# Designing an antibody Fv against dynein light chain roadblock

The target, eukaryotic dynein light chain roadblock (possibly a single domain of it): MTAVNEVEEAVKRINSHKGVLGVLIINNEGIPIKTTLENAETVQHAALITHFARKARAVVTALDPTNELTFLRVRSKSHEIMIAPDKDYTLVVLQNPA

The starting Fv, with heavy chain (HC) and light chain (LC) variable domains: VH: QVQLQESGPGLVKPSETLSLTCTVSGFSVSTRPKHWVRQAPGKGLEWLGVIYNDGDAEYNTPFTSRLTISVDTSKNQFSLKLSSVTAADTAVYYCARITLDGVLHWGQGTLVTVSS VL: EIVLTQSPDFQSVTPKEKVTITCRASQSVESRLHWYQQKPDQSPKLLIKHADTLESGIPSRFSGSGSGTDFTLTINSLEAEDAATYYCQQTYSDIYTFGQGTKLEIK

Modelled complex:
């Protein structure tokens, strides 16, 4: 089983969860690898979330250089964005907050 | 761009099954919850049900015994079947899907008349 | 099931007047309450999302307010084209519901 197949199965499994609106996986350079979003949504989310996660990591490291960002959750009026960085990619899940 | 289009017979006989299909373009039918809403002539809007990405469905209480919502991923479509129809089921039927803003994006609607 | 009750059911209104329509939910829907306008023989059109956020392209004379159980749609200077039926809708629960509608007619 290749790493691509593992990512595809993970996206399928996450996308099946009730309340999930979208799944996006981006590489360390912020390039989308897999997405369930529309093309324009994918480009915009990948760019903005990459920038946001870098800022969040900088905060965590500035407060304690031995620490590491592992998870972000952002809730807005319309939905929730979950961001899980990993060494090879970043997983992004958009979901209904309820 | 995302579009939803309802299709099906405009006339259905009483006691038969009303069957409608929503054809979607601009997104995969598997990627967001999909809804059906109807409006009888001169009446208010009535939510019928939703089908989730995993194929699980929830129906409005009056319809739980008569309504089935299903997905055909090969055709990028989802469908509504309402059994044992009567004249009370005459309505404009809308398909819809949830947006990232948390609101419904609606199709044009299609009138179905239940008549002998 | 969350029941939405609108008031009034019907109102005859004069152009340029301020019009207020209310929607009461049987339990809290937080801010997951939306307003639609429907003109005869047309599909419903979203006006206000999440209680107070104006949908793109909707005139600024429309506004919404409220949270929890009590919500208001306001038209600050009624135009003749605003004669329509208005519906509130909640998306807080898995089962969506609509209010019964409020019909506005021009005097």
């Amino acid at each position: 089983m290749t790493a691509v197949n593992e990512v595809e199965e993970a996206v399928k499994r996450i996308n099946s969860h009730k309340g999930v609106l979208g799944v996006l996986i981006i590489n360390n350079e912020g390039i989308p690898i897999k997405t369930t979003l529309e093309n324009a949504e994918t480009v915009q989310h990948a760019a903005l979330i990459t920038h946001f996660a870098r800022k969040a990591r900088a905060v965590v490291t500035a407060l304690d250089p031995t620490n590491e960002l592992t998870f972000l959750r952002v809730r807005s009026k319309s939905h929730e964005i979950m961001i899980a960085p990993d060494k090879d990619y970043t997983l992004v899940v958009l979901q209904n907050p309820a | 761009q995302v579009q939803l289009q309802e299709s099906g017979p405009g006339l259905v006989k009483p006691s038969e099954t009303l069957s409608l299909t929503c054809t979607v373009s601009g997104f995969s039918v598997s990627t967001r919850p999909k809804h059906w809403v109807r409006q009888a002539p001169g009446k208010g809007l009535e939510w019928l049900g939703v089908i989730y990405n995993d194929g699980d469905a929830e129906y409005n209480t009056p319809f739980t015994s008569r309504l089935t919502i299903s997905v055909d991923t090969s055709k990028n479509q989802f469908s509504l079947k309402l059994s044992s129809v009567t004249a009370a089921d005459t309505a404009v039927y809308y398909c819809a899907r949830i947006t990232l803003d948390g609101v419904l994006h609606w199709g044009q609607g299609t009138l179905v008349t239940v008549s002998s | 099931e969350i029941v939405l009750t609108q008031s009034p059911d019907f109102q005859s209104v004069t152009p340029k007047e301020k019009v207020t329509i209310t929607c009461r939910a049987s339990q809290s829907v937080e801010s997951r309450l939306h307003w639609y306008q429907q003109k005869p023989d047309q599909s419903p059109k979203l006006l206000i999302k999440h209680a107070d956020t104006l949908e793109s392209g909707i005139p600024s004379r429309f506004s919404g307010s409220g949270s929890g159980t009590d919500f208001t749609l306001t038209i600050n200077s009624l135009e003749a084209e605003d004669a329509a039926t208005y519906y509130c809708q909640q998306t807080y629960s898995d089962i969506y519901t609509f209010g019964q509608g409020t019909k506005l007619e021009i005097k």

Every structure and outcome here was predicted by a model, and no binding was measured. Residues are numbered sequentially along each chain rather than by an antibody scheme.

## The site

In the starting model, HC L100 in CDR-H3 lay against target L21, E41 and L94 and made a backbone hydrogen bond to target H79. HC R32 in CDR-H1 formed a salt bridge with target E41 and hydrogen-bonded to the backbone of target L21, while HC R97 paired with target E38. Other residues of CDR-H1 and CDR-H2 met target N15, S16, K18 and T36. The LC contacts centered on the target loop containing K77 and S78.

Each trial applied one or more swaps to the parent sequence, meaning the best design up to that point.

## Trial 1: HC R32Y

The HC R32Y swap gave a large predicted loss. Arginine had held target E41 and the L21 backbone, and with tyrosine the model could not place the Fv reliably. A neutral ring cannot form that salt bridge, which probably contributed.

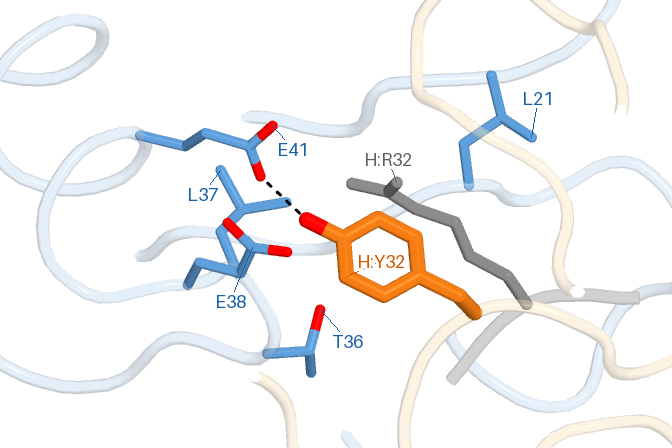
HC R32Y is shown near target L21, E38 and E41, with the old side chain gray, the new one orange and target residues blue. These views use one predicted model apiece and draw its polar contacts as dashes; some don't hold up in repeat predictions, and the text doesn't count them.

## Trial 2: HC G26D

HC G26D scored about level with the parent sequence and was not kept. This CDR-H1 glycine had only grazed target E38, and aspartate found no lasting partner.

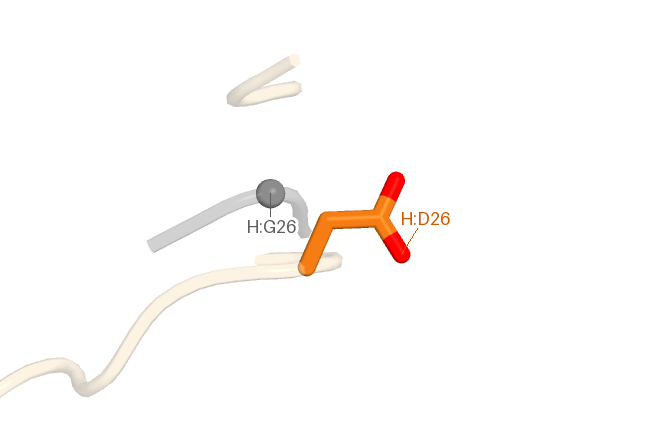
HC G26D is shown with no target residue close enough to draw.

## Trial 3: HC S30D, HC K34L and LC H50Q

Together, HC S30D, HC K34L and LC H50Q were predicted to bind better, and all three entered the parent sequence. HC D30 kept serine's backbone hydrogen bond to target N15, and LC Q50 in CDR-L2 rested against target K77 and S78 as histidine had. Neither residue at HC 34 engaged the target steadily. Elsewhere, HC N53 gained packing against target N15. The gain could not be assigned to any single swap.

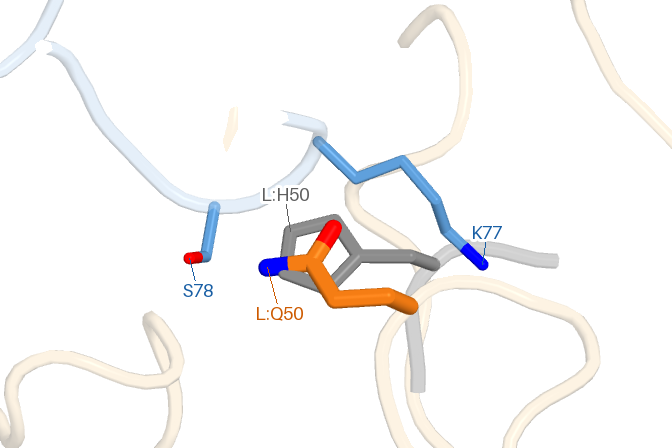
LC H50Q is shown beside target K77 and S78.

## Trial 4: HC T31I

HC T31I scored far below the new parent sequence. Threonine in CDR-H1 had leaned on target T36, whereas the variant had no dependable placement. Isoleucine adds bulk and removes a hydroxyl, and either change might have unsettled the loop.

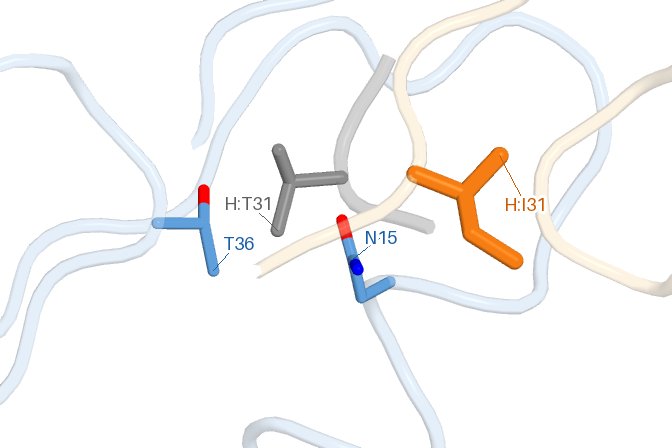
HC T31I is shown with target N15 and T36.

## Trial 5: HC R32V

By the model, HC R32V made the Fv much less likely to bind. No credible complex emerged. Valine is short and uncharged, so it presumably could replace neither arginine's salt bridge to target E41 nor its hydrogen bond to the target L21 backbone.

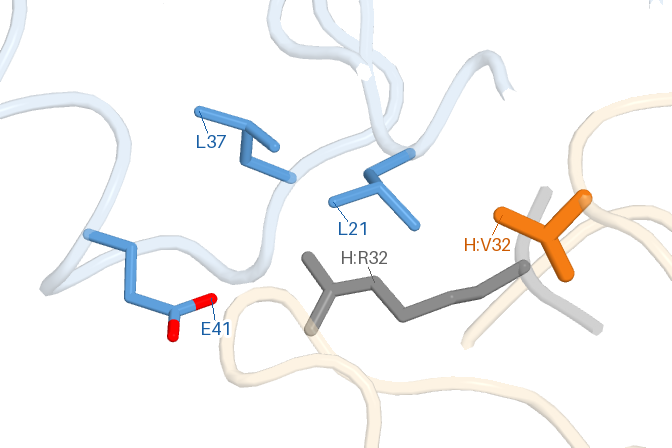
HC R32V is shown with target L21, L37 and E41.

## Trial 6: HC R97K

HC R97K was expected to reduce affinity and was dropped. Lysine preserved the salt bridge to target E38, but HC L100 lost a backbone hydrogen bond to target S78. Charge alone seemed insufficient, perhaps because arginine's broad guanidinium group also helped position CDR-H3.

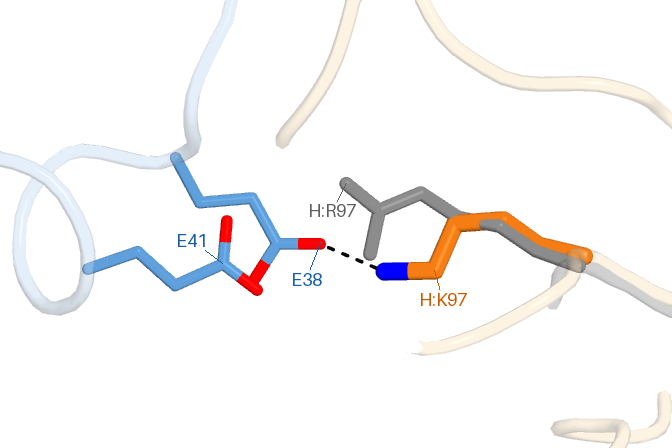
HC R97K is shown with target E38 and E41.

## Trial 7: HC G102I

HC G102I brought a predicted gain and joined the parent sequence. Glycine in CDR-H3 had scarcely reached target S78, while isoleucine settled against target L21 and N96. Covering the nonpolar leucine with a hydrophobic side chain plausibly outweighed the loss of the backbone hydrogen bond between HC L100 and target S78.

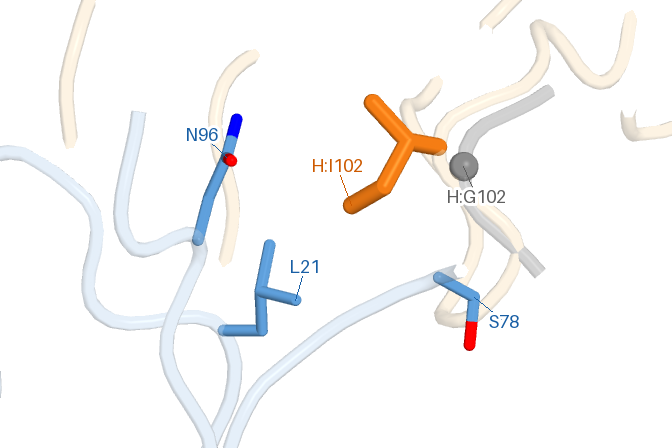
HC G102I is shown with target L21, S78 and N96.

## Trial 8: LC I95L

With LC I95L, predicted binding was essentially unchanged, and the parent sequence stood. Neither isomer at this CDR-L3 position made persistent contact with the target. A hydrogen bond appeared between LC T53 and target K77 without evident benefit.

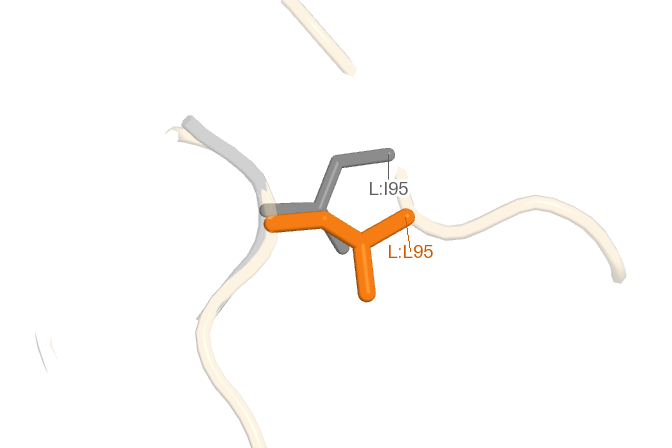
LC I95L is shown with no target residue near enough to include.

## Trial 9: HC T31I

Tried again, now alongside HC I102, HC T31I scored below the parent sequence. Isoleucine still touched target T36 and added a backbone hydrogen bond to target N15, and LC T53 bonded to target K77. However, HC N53 lost a hydrogen bond and packing with target N15, and HC D54 left target S16. The larger side chain may have disturbed neighboring CDR-H2, which would also fit trial 4.

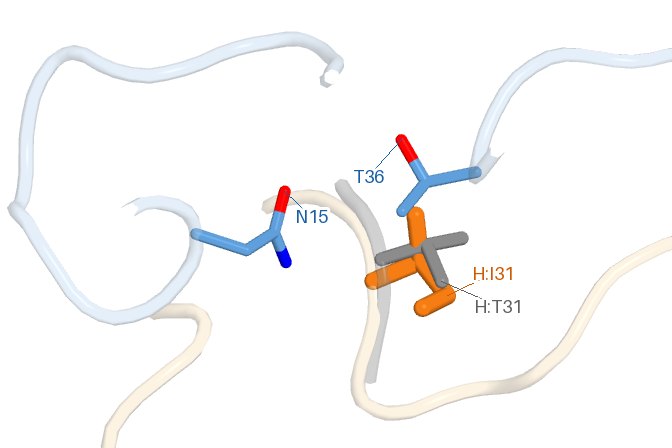
HC T31I appears beside target N15 and T36.

## Trial 10: HC L100K

HC L100K was predicted to bind far worse. Leucine had nestled among target L21, E41 and L94, and the lysine variant's position on the target was uncertain. Despite the nearby glutamate, burying a charge beside two leucines was probably costly.

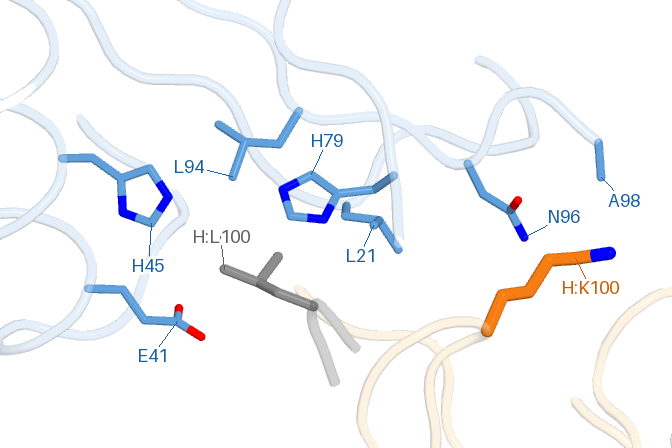
HC L100K is overlaid on the earlier design's pose, among target L21, E41, H79 and L94.

## Trial 11: HC D56E, HC I102V and LC Q50H

Combining HC D56E, HC I102V and LC Q50H produced a large predicted loss, with no trustworthy bound arrangement. HC D56 had lacked a steady partner, but HC I102 had covered target L21 and N96. LC Q50 had lain against target K77 and S78, with a backbone hydrogen bond to K77. Weakening either patch could have mattered, though the swaps were not separated.

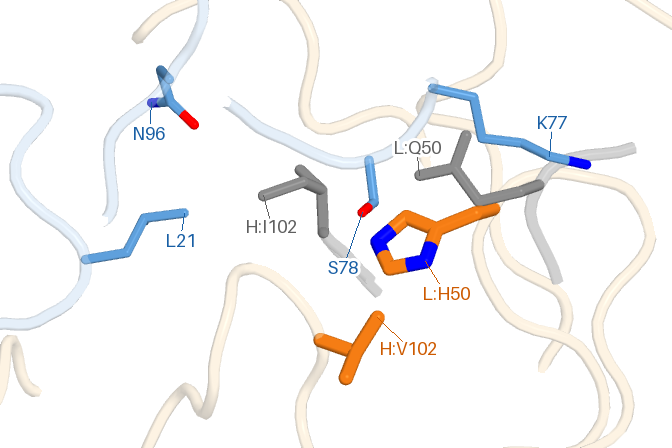
LC Q50H and HC I102V are shown with target L21, K77, S78 and N96.

## Trial 12: HC R32I

HC R32I was expected to reduce affinity sharply, and the model settled on no clear binding mode. Like tyrosine and valine, isoleucine offered no charge for target E41. Aromatic and aliphatic replacements alike suggested a need for arginine's combination of reach, charge and hydrogen bonding.

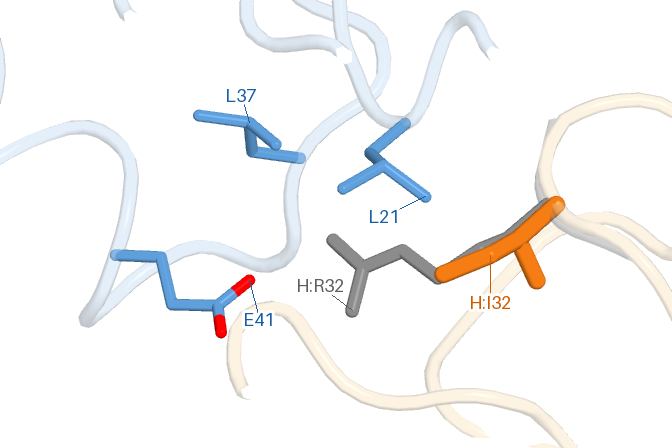
HC R32I is shown with target L21, L37 and E41.

## Trial 13: HC R97S

A predicted loss followed HC R97S. The short serine gave up the salt bridge to target E38. HC R32 also lost its hydrogen bond to the target L21 backbone, and HC L100 its packing against target E41. As with lysine, the effects spread to other residues, suggesting that arginine supported the surrounding loops.

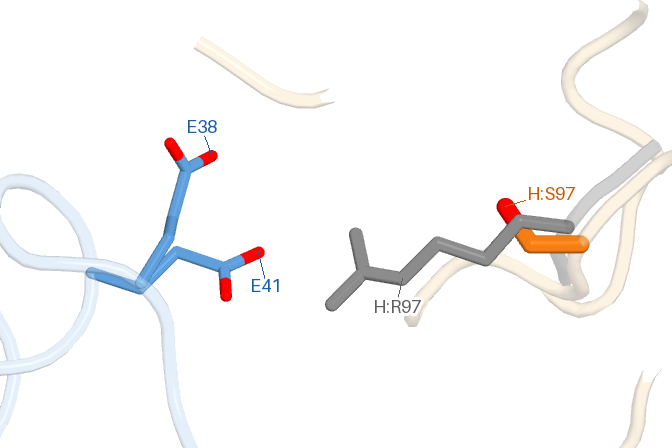
HC R97S is shown with target E38 and E41.

## Trial 14: HC D30T, HC Y52W and LC Q50H

The variant carrying HC D30T, HC Y52W and LC Q50H was predicted to bind worse. HC T30 retained the backbone hydrogen bond to target N15, and HC W52 lay against target K18 as tyrosine had. LC H50 still touched target K77 and S78 but lacked glutamine's backbone hydrogen bond to K77. A preference for glutamine would fit trials 3 and 11 too, although none isolated it.

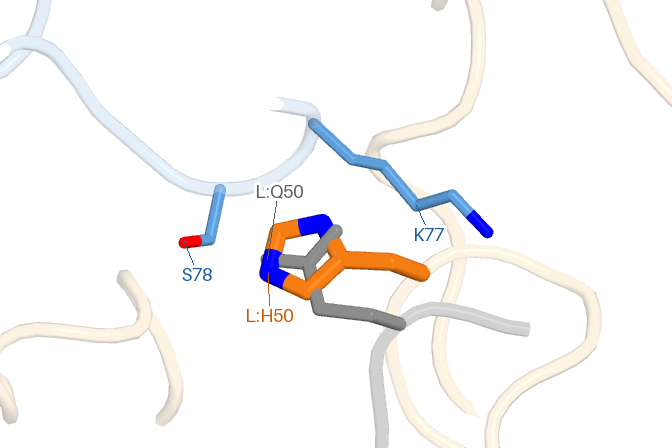
LC Q50H is shown with target K77 and S78.

## Trial 15: HC V103T

HC V103T scored above the parent sequence and was carried forward. Neither side chain at this CDR-H3 position held a steady target contact, but HC I98 now reached target L21 and LC T53 hydrogen-bonded to target K77. Replacing a methyl with a hydroxyl may have helped indirectly by adjusting the loop's shape.

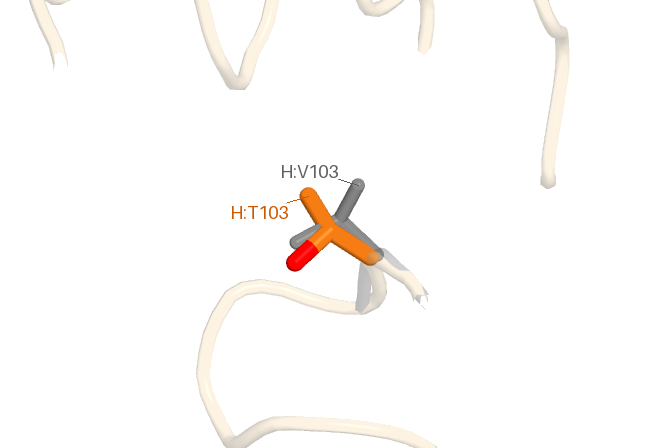
HC V103T is shown with no target residue within drawing range.

## Trial 16: HC D30S

The reversion HC D30S made no clear difference to predicted affinity, so aspartate stayed. Both residues bonded to target N15 through the backbone, which likely explained the tolerance. In this background, the aspartate from trial 3 appeared dispensable.

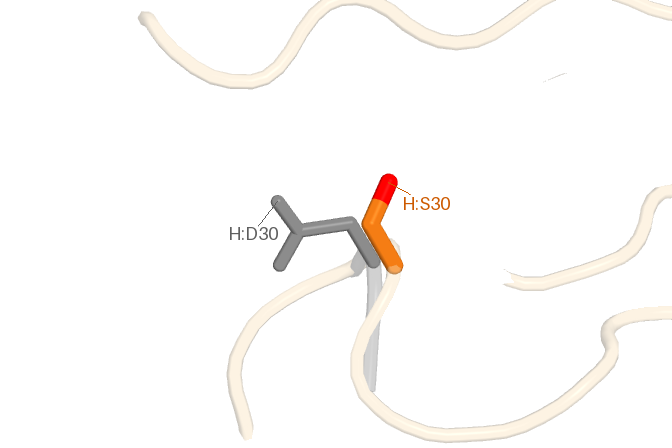
HC D30S is shown without any target residues drawn.

## Trial 17: HC R32Y, HC D54T and HC I98W

With HC R32Y, HC D54T and HC I98W, the model judged binding much less likely and found no convincing placement. HC R32 had engaged target L21 and E41, HC I98 had also met L21, and HC D54 had only brushed target S16. HC R32Y alone had caused a large predicted loss in trial 1 and might have sufficed here, leaving the other swaps' effects unknown.

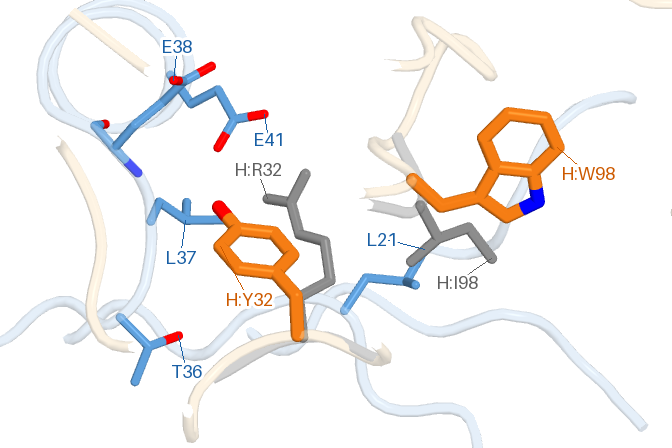
HC R32Y and HC I98W are overlaid on the earlier design's pose, near target L21, E38 and E41.

## Trial 18: HC N53V, HC L100Y and LC R32E

HC N53V, HC L100Y and LC R32E together scored far below the parent sequence, leaving the complex poorly defined. HC N53 had hydrogen-bonded to target N15 and the backbones of N15 and V20, and LC R32 in CDR-L1 to target N96 and the S78 backbone. Valine lacks an amide, glutamate reverses the charge, and tyrosine might have crowded target L21 and L94. Any of these could have contributed.

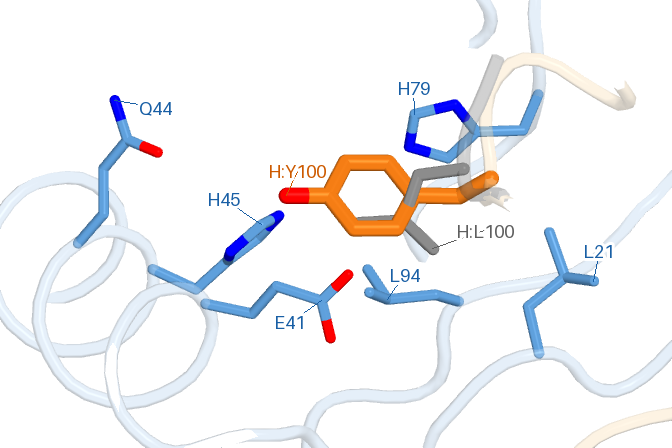
HC L100Y is overlaid on the earlier design's pose, among target L21, E41, H45, H79 and L94.

## The final design

The best design overall came from trial 15: VH: QVQLQESGPGLVKPSETLSLTCTVSGFSVDTRPLHWVRQAPGKGLEWLGVIYNDGDAEYNTPFTSRLTISVDTSKNQFSLKLSSVTAADTAVYYCARITLDITLHWGQGTLVTVSS VL: EIVLTQSPDFQSVTPKEKVTITCRASQSVESRLHWYQQKPDQSPKLLIKQADTLESGIPSRFSGSGSGTDFTLTINSLEAEDAATYYCQQTYSDIYTFGQGTKLEIK

It carried HC S30D, K34L, G102I and V103T, plus LC H50Q. It was predicted to bind far better than the starting Fv, although confidence in its interface was only moderate.

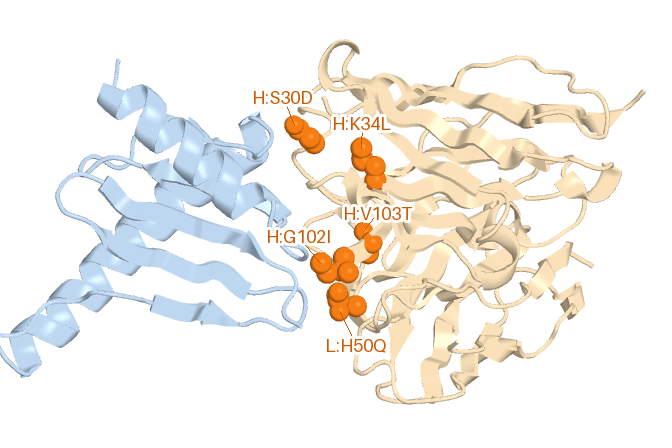
The final complex is shown with the target pale blue, the binder pale orange and the side chains changed from the start as orange spheres.

## What this target wants from a binder

The predictions favored aliphatic side chains around target L21, supplied by HC I98, L100 and I102, together with arginine at HC 32 to reach target E41 and the L21 backbone. They also preferred arginine at HC 97, although its salt bridge to target E38 was not among the final contacts, and threonine at HC 31 and HC 103.

Polar contacts completed the modelled interface: HC N53 with target N15 and V20, LC Q50, D52 and T53 with target K77, and LC R32 with target S78 and N96. None of these binder residues was swapped alone, so their individual importance remained uncertain. HC 26, HC 30 and LC 95 tolerated the single swaps tried.

The predictions argued against uncharged replacements at HC 32, lysine at HC 100, isoleucine at HC 31, and either lysine or serine at HC 97.